Interviewer: What is the target, and where is its site?

Designer: It is a DUF5082 domain-containing protein from Lactococcus, possibly just one domain. The site is mostly helical, mixing hydrophobic and charged side chains.

Interviewer: The target sequence is MQRDRSADQRLELNRLISYKENQLDEFSQEKKNIQRQIEAYQNQMNHLFREEEETYYQAEQGGQKLGWSAETFREVRREIQNVSERQLGQLEQDYRNESNRIQEEIEMTHQERNQLPWD

The starting 63-residue minibinder is MEELKERLRKLAEEIGDPKIEGAAEGAIEMVEILGYSEERAEKLLRLFIAALEVILADRKANQ

Folding the sequences together gives this model.
Amino acid sequence: MQRDRSADQRLELNRLISYKENQLDEFSQEKKNIQRQIEAYQNQMNHLFREEEETYYQAEQGGQKLGWSAETFREVRREIQNVSERQLGQLEQDYRNESNRIQEEIEMTHQERNQLPWD
Amino acid sequence: MEELKERLRKLAEEIGDPKIEGAAEGAIEMVEILGYSEERAEKLLRLFIAALEVILADRKANQ
Repeated sequence: MQRDRSADQRLELNRLISYKENQLDEFSQEKKNIQRQIEAYQNQMNHLFREEEETYYQAEQGGQKLGWSAETFREVRREIQNVSERQLGQLEQDYRNESNRIQEEIEMTHQERNQLPWD
Repeated sequence: MEELKERLRKLAEEIGDPKIEGAAEGAIEMVEILGYSEERAEKLLRLFIAALEVILADRKANQ
């Protein structure tokens, strides 16, 4: 008989490792997608606020007296940028924590497989 | 239109940051003084509302 007595257990642990490695790939892709969404939103808001800032300057040159300045739009833009930076930082931390957790699980699964008897 | 202005004021008050409150009032002043079409005024107010919603959510998450 050429059968490894632990063959089914070894196969199942290998499948579990593959599943967890696929989880890592999926998290990496999800992280990149979310990051692109945050950056795209930030760029869109910046563009839209600059359009209104230009209208404000044109009104001032035309003699309108406004109680506020272009600084109004810059303050909101700055806050959006600060929020986006915090969101990106939290995303990176969440990704790192989850990736580390899954990598630890993979390592433990390798150790369990390596301890199975061969005979 | 007045509904959007009231929404913006309420968001700004909830954030409670004088700089953000000033920005909200500035946006309202622009739509009231500069003769914006209804479409453009709505666009500007919705832009500020969206920005303040993000700021408020962020500050609540970090309290």

How are its mutations judged?

Designer: Every structure and outcome is computed, with nothing measured in a lab. Each round is compared with the running best.

Interviewer: Tell me plainly whether Leu44 to Trp with Ile55 to Tyr helps or harms binding.

Designer: It harms predicted binding. In helix 3, Trp44 adds target Phe49 and Phe73 to its Glu52 contact, but Tyr55 trades target Glu79 and Ile80 for Val83. Other packing is lost, so the bulkier rings may shift the fit.

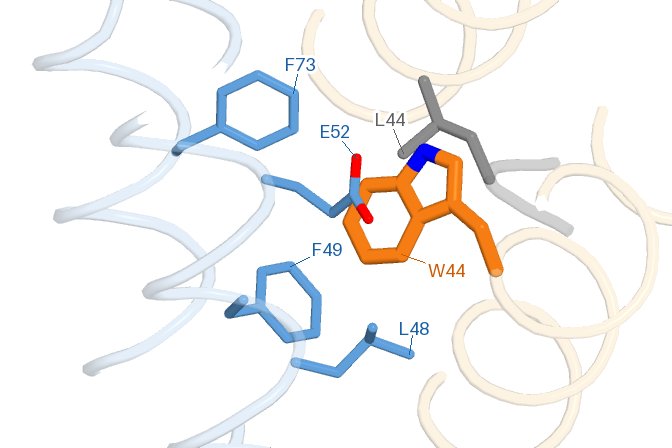
Leu44 to Trp near target Phe49, Glu52 and Phe73, with the old side chain gray, the new orange and the target blue. Here and below, any dashes link polar atoms that lie close in one sampled model; the text goes by what most predictions agree on, which may be fewer bonds.

Interviewer: How would Ile33 to Val with Tyr36 to Phe change engagement?

Designer: It strengthens predicted engagement, making this the running best. Val33 still rests against target Leu66. In the loop, Phe36 lacks the hydroxyl that hydrogen-bonded to target Glu52, and binder Arg40 loses its bond to target Thr55. These contacts don't explain the gain.

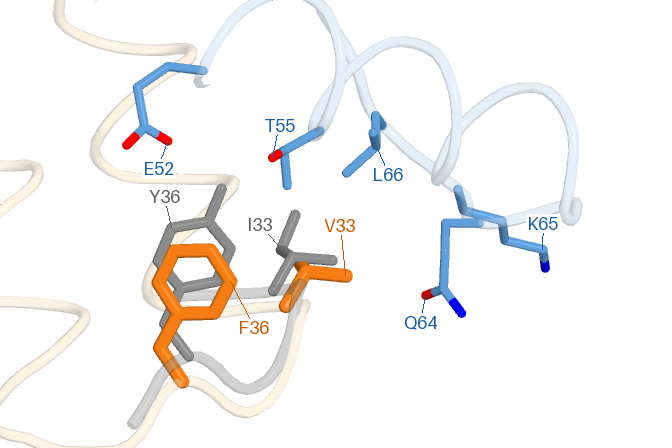
Ile33 to Val and Tyr36 to Phe near target Glu52, Thr55 and Leu66.

Interviewer: Does Leu44 to Phe with Leu47 to Arg bring stronger binding?

Designer: No, predicted binding weakens sharply, leaving no reliable complex. Leu44 lay against target Glu52, and Leu47 against target Met45, Leu48 and Phe49. Burying a charge in that greasy patch is probably costly.

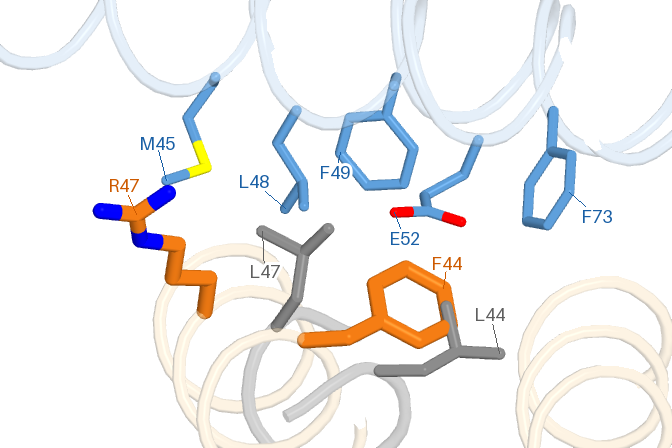
Leu44 to Phe and Leu47 to Arg near target Met45, Leu48, Phe49 and Glu52.

Interviewer: Does Leu34 to Met with Arg40 to Lys help or harm?

Designer: It harms greatly; the modelled placement becomes uncertain. Loop residue Leu34 touched target Ala59 and Gln64, while Arg40 formed a salt bridge with target Glu52. Both swaps preserve chemical character, so shape may matter.

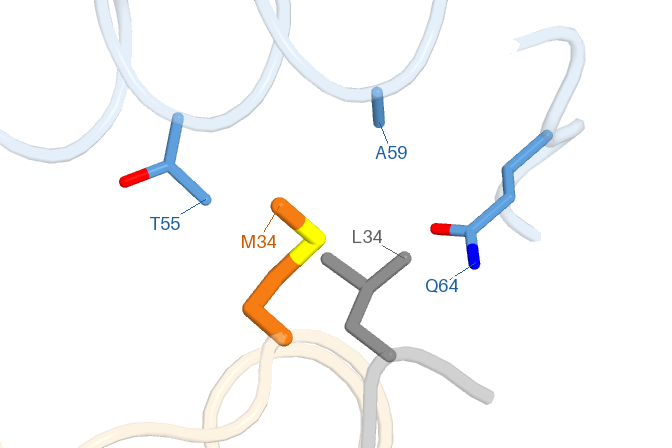
Leu34 to Met near target Ala59 and Gln64.

Interviewer: How would Met30 to Ala with Val54 to Leu affect engagement?

Designer: It is predicted to weaken severely, with no dependable pose. Met30, in helix 2, spanned target Thr55, Tyr56 and Phe73, beyond alanine's likely reach. Leucine may also crowd target Ile80 and Val83, where Val54 sat.

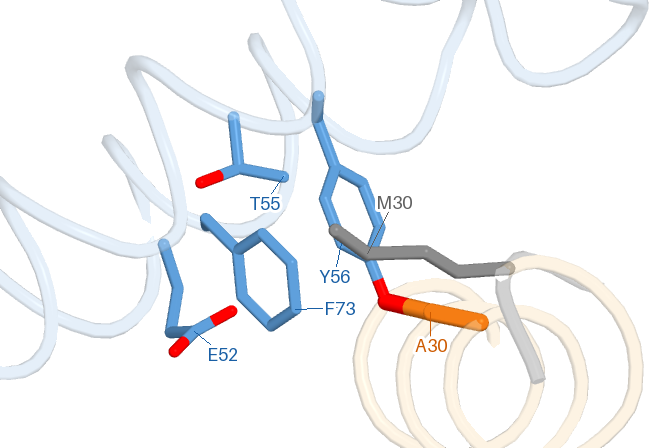
Met30 to Ala near target Thr55, Tyr56 and Phe73.

Interviewer: Does Ile20 to Glu with Met30 to Val strengthen binding?

Designer: No, predicted binding falls steeply and docking is unresolved. Glutamate puts charge where Ile20 met the target's hydrophobic Val76, and valine shortens the side chain facing target Tyr56 and Phe73. Either could be responsible.

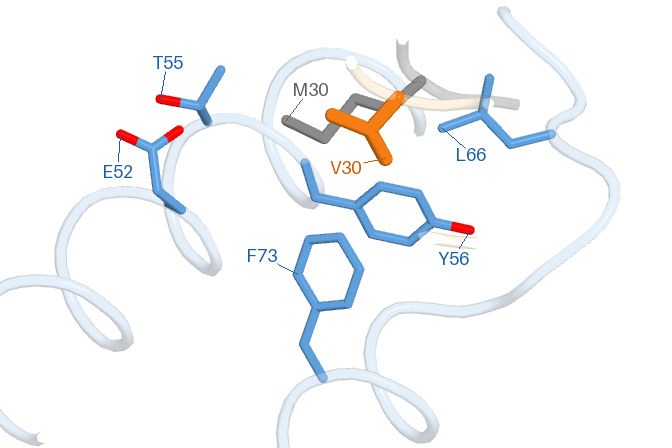
Met30 to Val near target Tyr56 and Phe73.

Interviewer: Plainly, does Glu25 to Leu with Ala51 to Phe help?

Designer: It does heavy predicted harm, yielding no credible arrangement. Glu25 leaned on target Trp68. Little Ala51 nestled against target Phe49 and Ile80, where a ring may not fit.

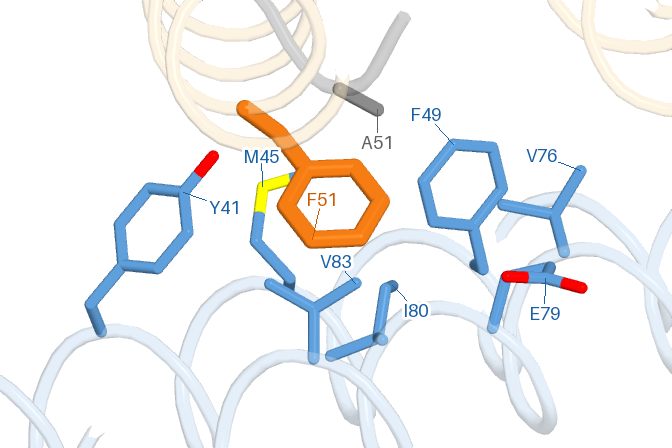
Ala51 to Phe near target Phe49 and Ile80.

Interviewer: What would Met30 to Leu with Asp58 to Glu do?

Designer: It greatly weakens predicted engagement, leaving the pose in doubt. Branched leucine may not copy methionine's flexible fit against target Tyr56 and Phe73. Asp58 paired with target Arg86 but lay near target Glu79, so a longer acid might worsen repulsion.

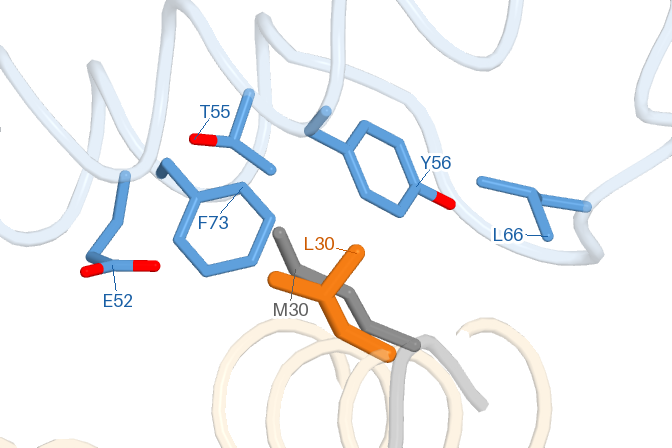
Met30 to Leu near target Tyr56 and Phe73.

Interviewer: Does Val33 to Leu with Ala51 to Leu tighten binding?

Designer: No, it is predicted to be far weaker, without a trustworthy complex. Both side chains grow, one beside target Leu66, the other beside target Phe49 and Ile80. Crowding is plausible.

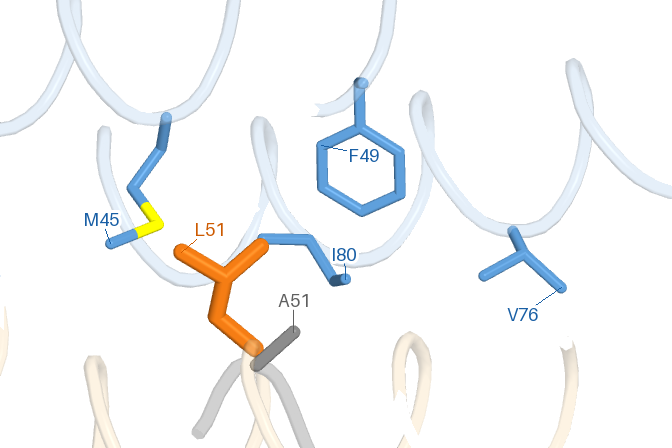
Ala51 to Leu near target Phe49 and Ile80.

Interviewer: Is Gly22 to Ile with Gly26 to Leu helpful or harmful?

Designer: Very harmful in the prediction, which finds no convincing placement. Both helix 2 glycines grazed target Trp68, with Gly22 also near target Thr72. Adding branched bulk at both may push the helix away.

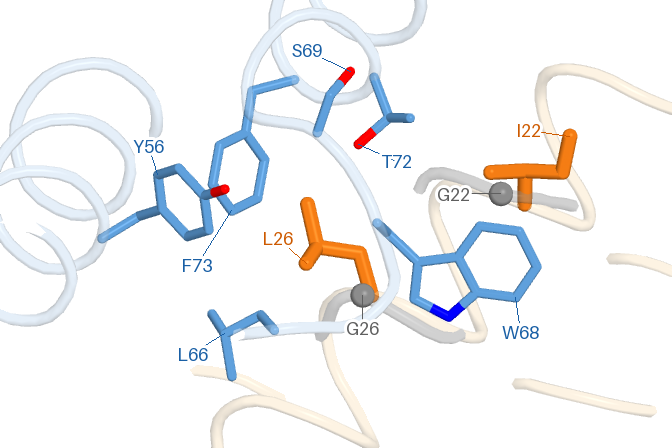
Gly22 to Ile and Gly26 to Leu near target Trp68, Thr72 and Phe73.

Interviewer: How would Glu29 to Ile with Asp58 to Gly alter engagement?

Designer: Predicted engagement drops sharply, and the pose is unreliable. Isoleucine's side chain cannot make Glu29's hydrogen bonds to the target backbone at Gly67 and Trp68. Glycine forfeits the salt bridge to target Arg86 and may loosen helix 3.

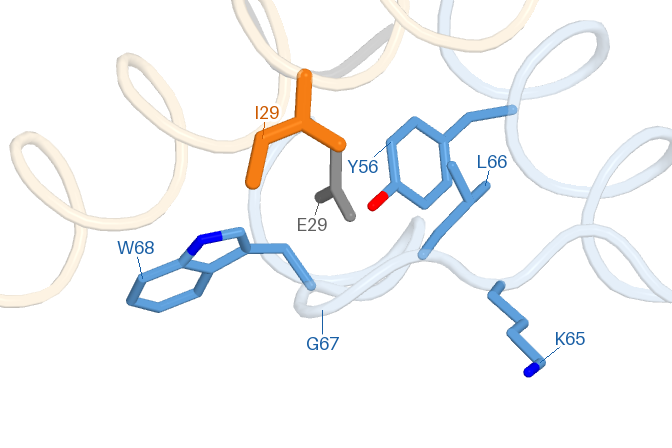
Glu29 to Ile, overlaid on the earlier design's pose, near target Leu66, Gly67 and Trp68.

Interviewer: Does Glu25 to Leu with Gly26 to Gln improve binding?

Designer: No, predicted binding is much weaker. Gln26 hydrogen-bonds to target Thr72 and the Ser69 backbone, but position 25 leaves target Trp68, and binder Glu29 loses target Leu66 and Gly67. The new bonds apparently cannot offset that rearrangement.

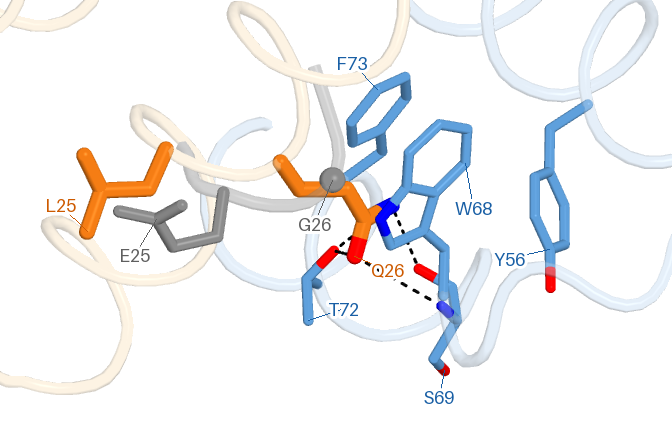
Glu25 to Leu and Gly26 to Gln near target Trp68, Ser69 and Thr72.

Interviewer: Tell me whether Gly22 to Asn with Leu52 to Ser helps.

Designer: It harms predicted binding considerably. Asn22 only brushes target Thr72, and Ser52 loses leucine's light touch on target Val76. Binder Ile20, Ala23 and Glu25 also lose packing, suggesting that helix 2 shifts.

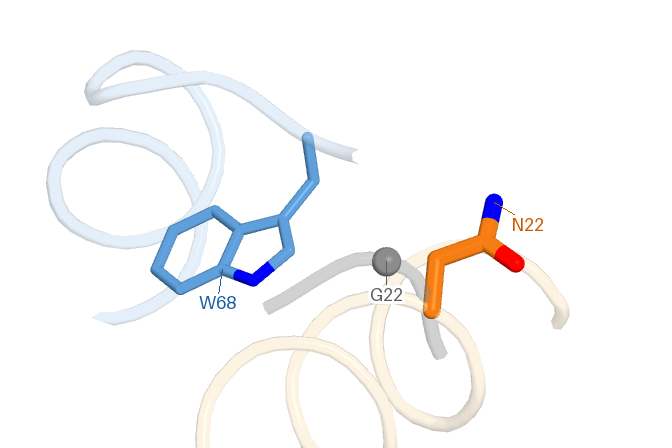
Gly22 to Asn near target Trp68.

Interviewer: How would Glu25 to Thr with Ala51 to Val change things?

Designer: Predicted engagement weakens greatly, with no settled pose. Threonine may not reach target Trp68. Every enlargement of Ala51 so far fares badly, suggesting little room beside target Phe49 and Ile80, though each accompanies another mutation.

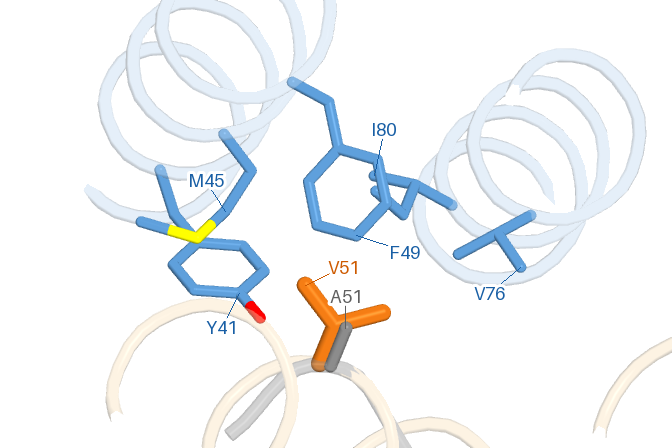
Ala51 to Val near target Phe49 and Ile80.

Interviewer: Does Ala23 to Val with Met30 to Phe bind more strongly?

Designer: No, far more weakly by prediction, and its placement is doubtful. Valine adds bulk against target Thr72, while a rigid ring may fit target Tyr56 and Phe73 less well than methionine.

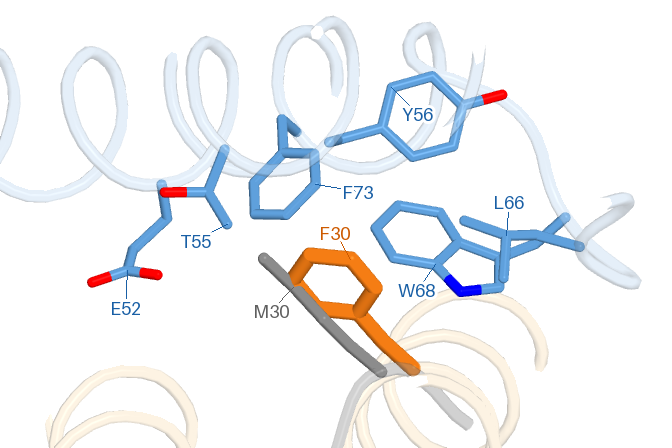
Met30 to Phe near target Tyr56 and Phe73.

Interviewer: Does Gly26 to Val with Ala27 to His help or hurt?

Designer: It hurts badly, with no reliable complex predicted. Both original residues skimmed target Phe73. Enlarging them together may crowd it, and valine suits helices poorly.

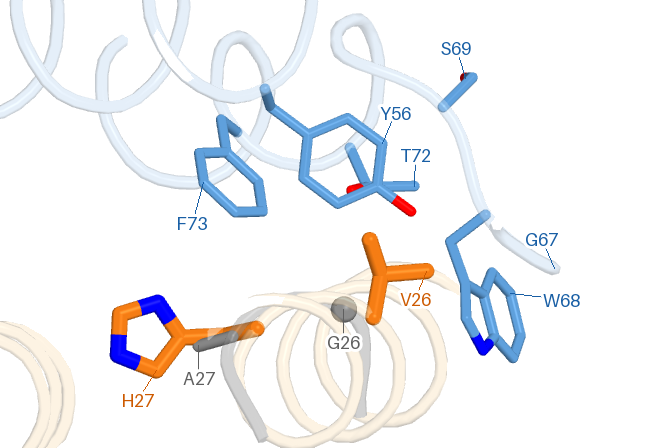
Gly26 to Val and Ala27 to His, overlaid on the earlier design's pose, near target Tyr56, Trp68 and Phe73.

Interviewer: How would Gly22 to Glu with Met30 to Ala affect engagement?

Designer: It weakens markedly in the model. Glu22 scarcely meets target Thr72, while Ala30 exchanges target Thr55, Tyr56 and Phe73 for Trp68. Losing methionine's reach probably lets the interface rearrange.

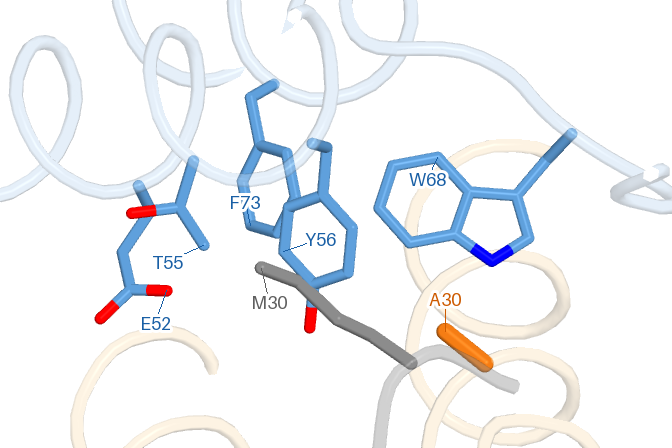
Met30 to Ala near target Tyr56, Trp68 and Phe73.

Interviewer: Does Gly26 to His with Ala50 to Asn bring stronger binding?

Designer: Yes, predicted binding strengthens, and this becomes the running best. Where contact was faint, His26 hydrogen-bonds to target Thr72 and rests on Phe73, while Asn50 bonds to and lies against target Tyr41. Binder Arg40 regains its bond to target Thr55, though Ile20 and Glu25 lose packing. Histidine's flat, polar ring may fit where leucine, valine and glutamine seemingly don't, but Asn50 could equally account for the gain.

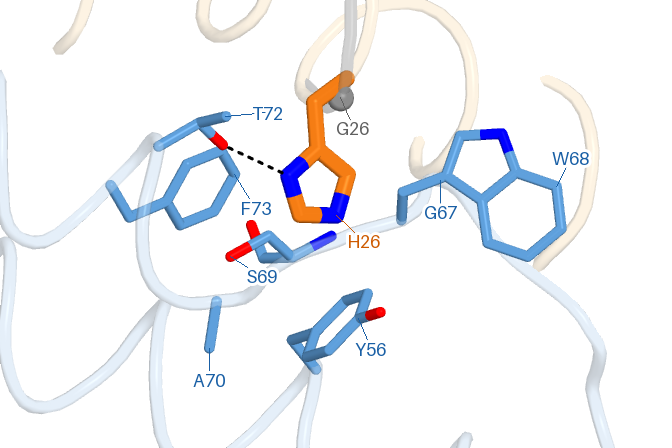
Gly26 to His near target Thr72 and Phe73.

Interviewer: Plainly, does Phe36 to Tyr with Asn62 to Arg help or harm?

Designer: It harms predicted binding. Tyr36 restores the hydrogen bond to target Glu52, but Arg62 presses on target Arg86, which asparagine only grazed, and the like charges probably repel. Binder Ala27 also loses target Phe73.

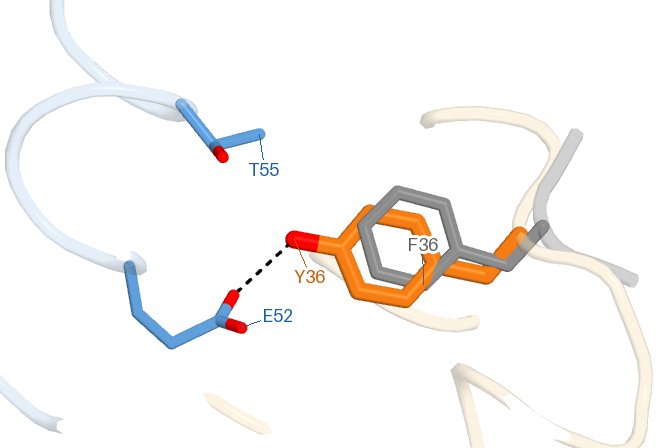
Phe36 to Tyr near target Glu52 and Thr55.

Interviewer: Which design is best overall?

Designer: The one carrying His26, Val33, Phe36 and Asn50, predicted to bind far better than the start, with a confidently modelled interface. Its sequence is MEELKERLRKLAEEIGDPKIEGAAEHAIEMVEVLGFSEERAEKLLRLFINALEVILADRKANQ

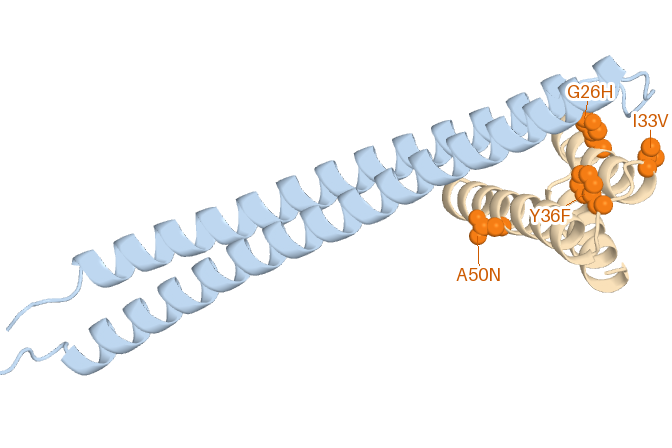
The final complex, target pale blue and binder pale orange, with side chains changed from the start as orange spheres.

Interviewer: What does this target want from a binder?

Designer: The predictions favor a hydrophobic centre: flexible Met30 against target Tyr56 and Phe73, Leu47 and Phe48 against target Phe49, and small Ala51 with Val54 and Ile55 against target Ile80. Val33, Leu34 and Phe36 cover one edge.

They also favor polar residues that both pack and hydrogen-bond, with His26 at target Thr72 and Asn50 at target Tyr41. Binder Lys19, Arg40, Asp58 and Arg59 supply opposite charges to target Glu75, Glu52, Arg86 and Glu79, respectively.

They argue against replacing Met30 or Gly22, enlarging Ala51, putting charge on hydrophobic patches, and placing arginine beside target Arg86. Since every mutation comes paired with another, each single-position preference remains an inference.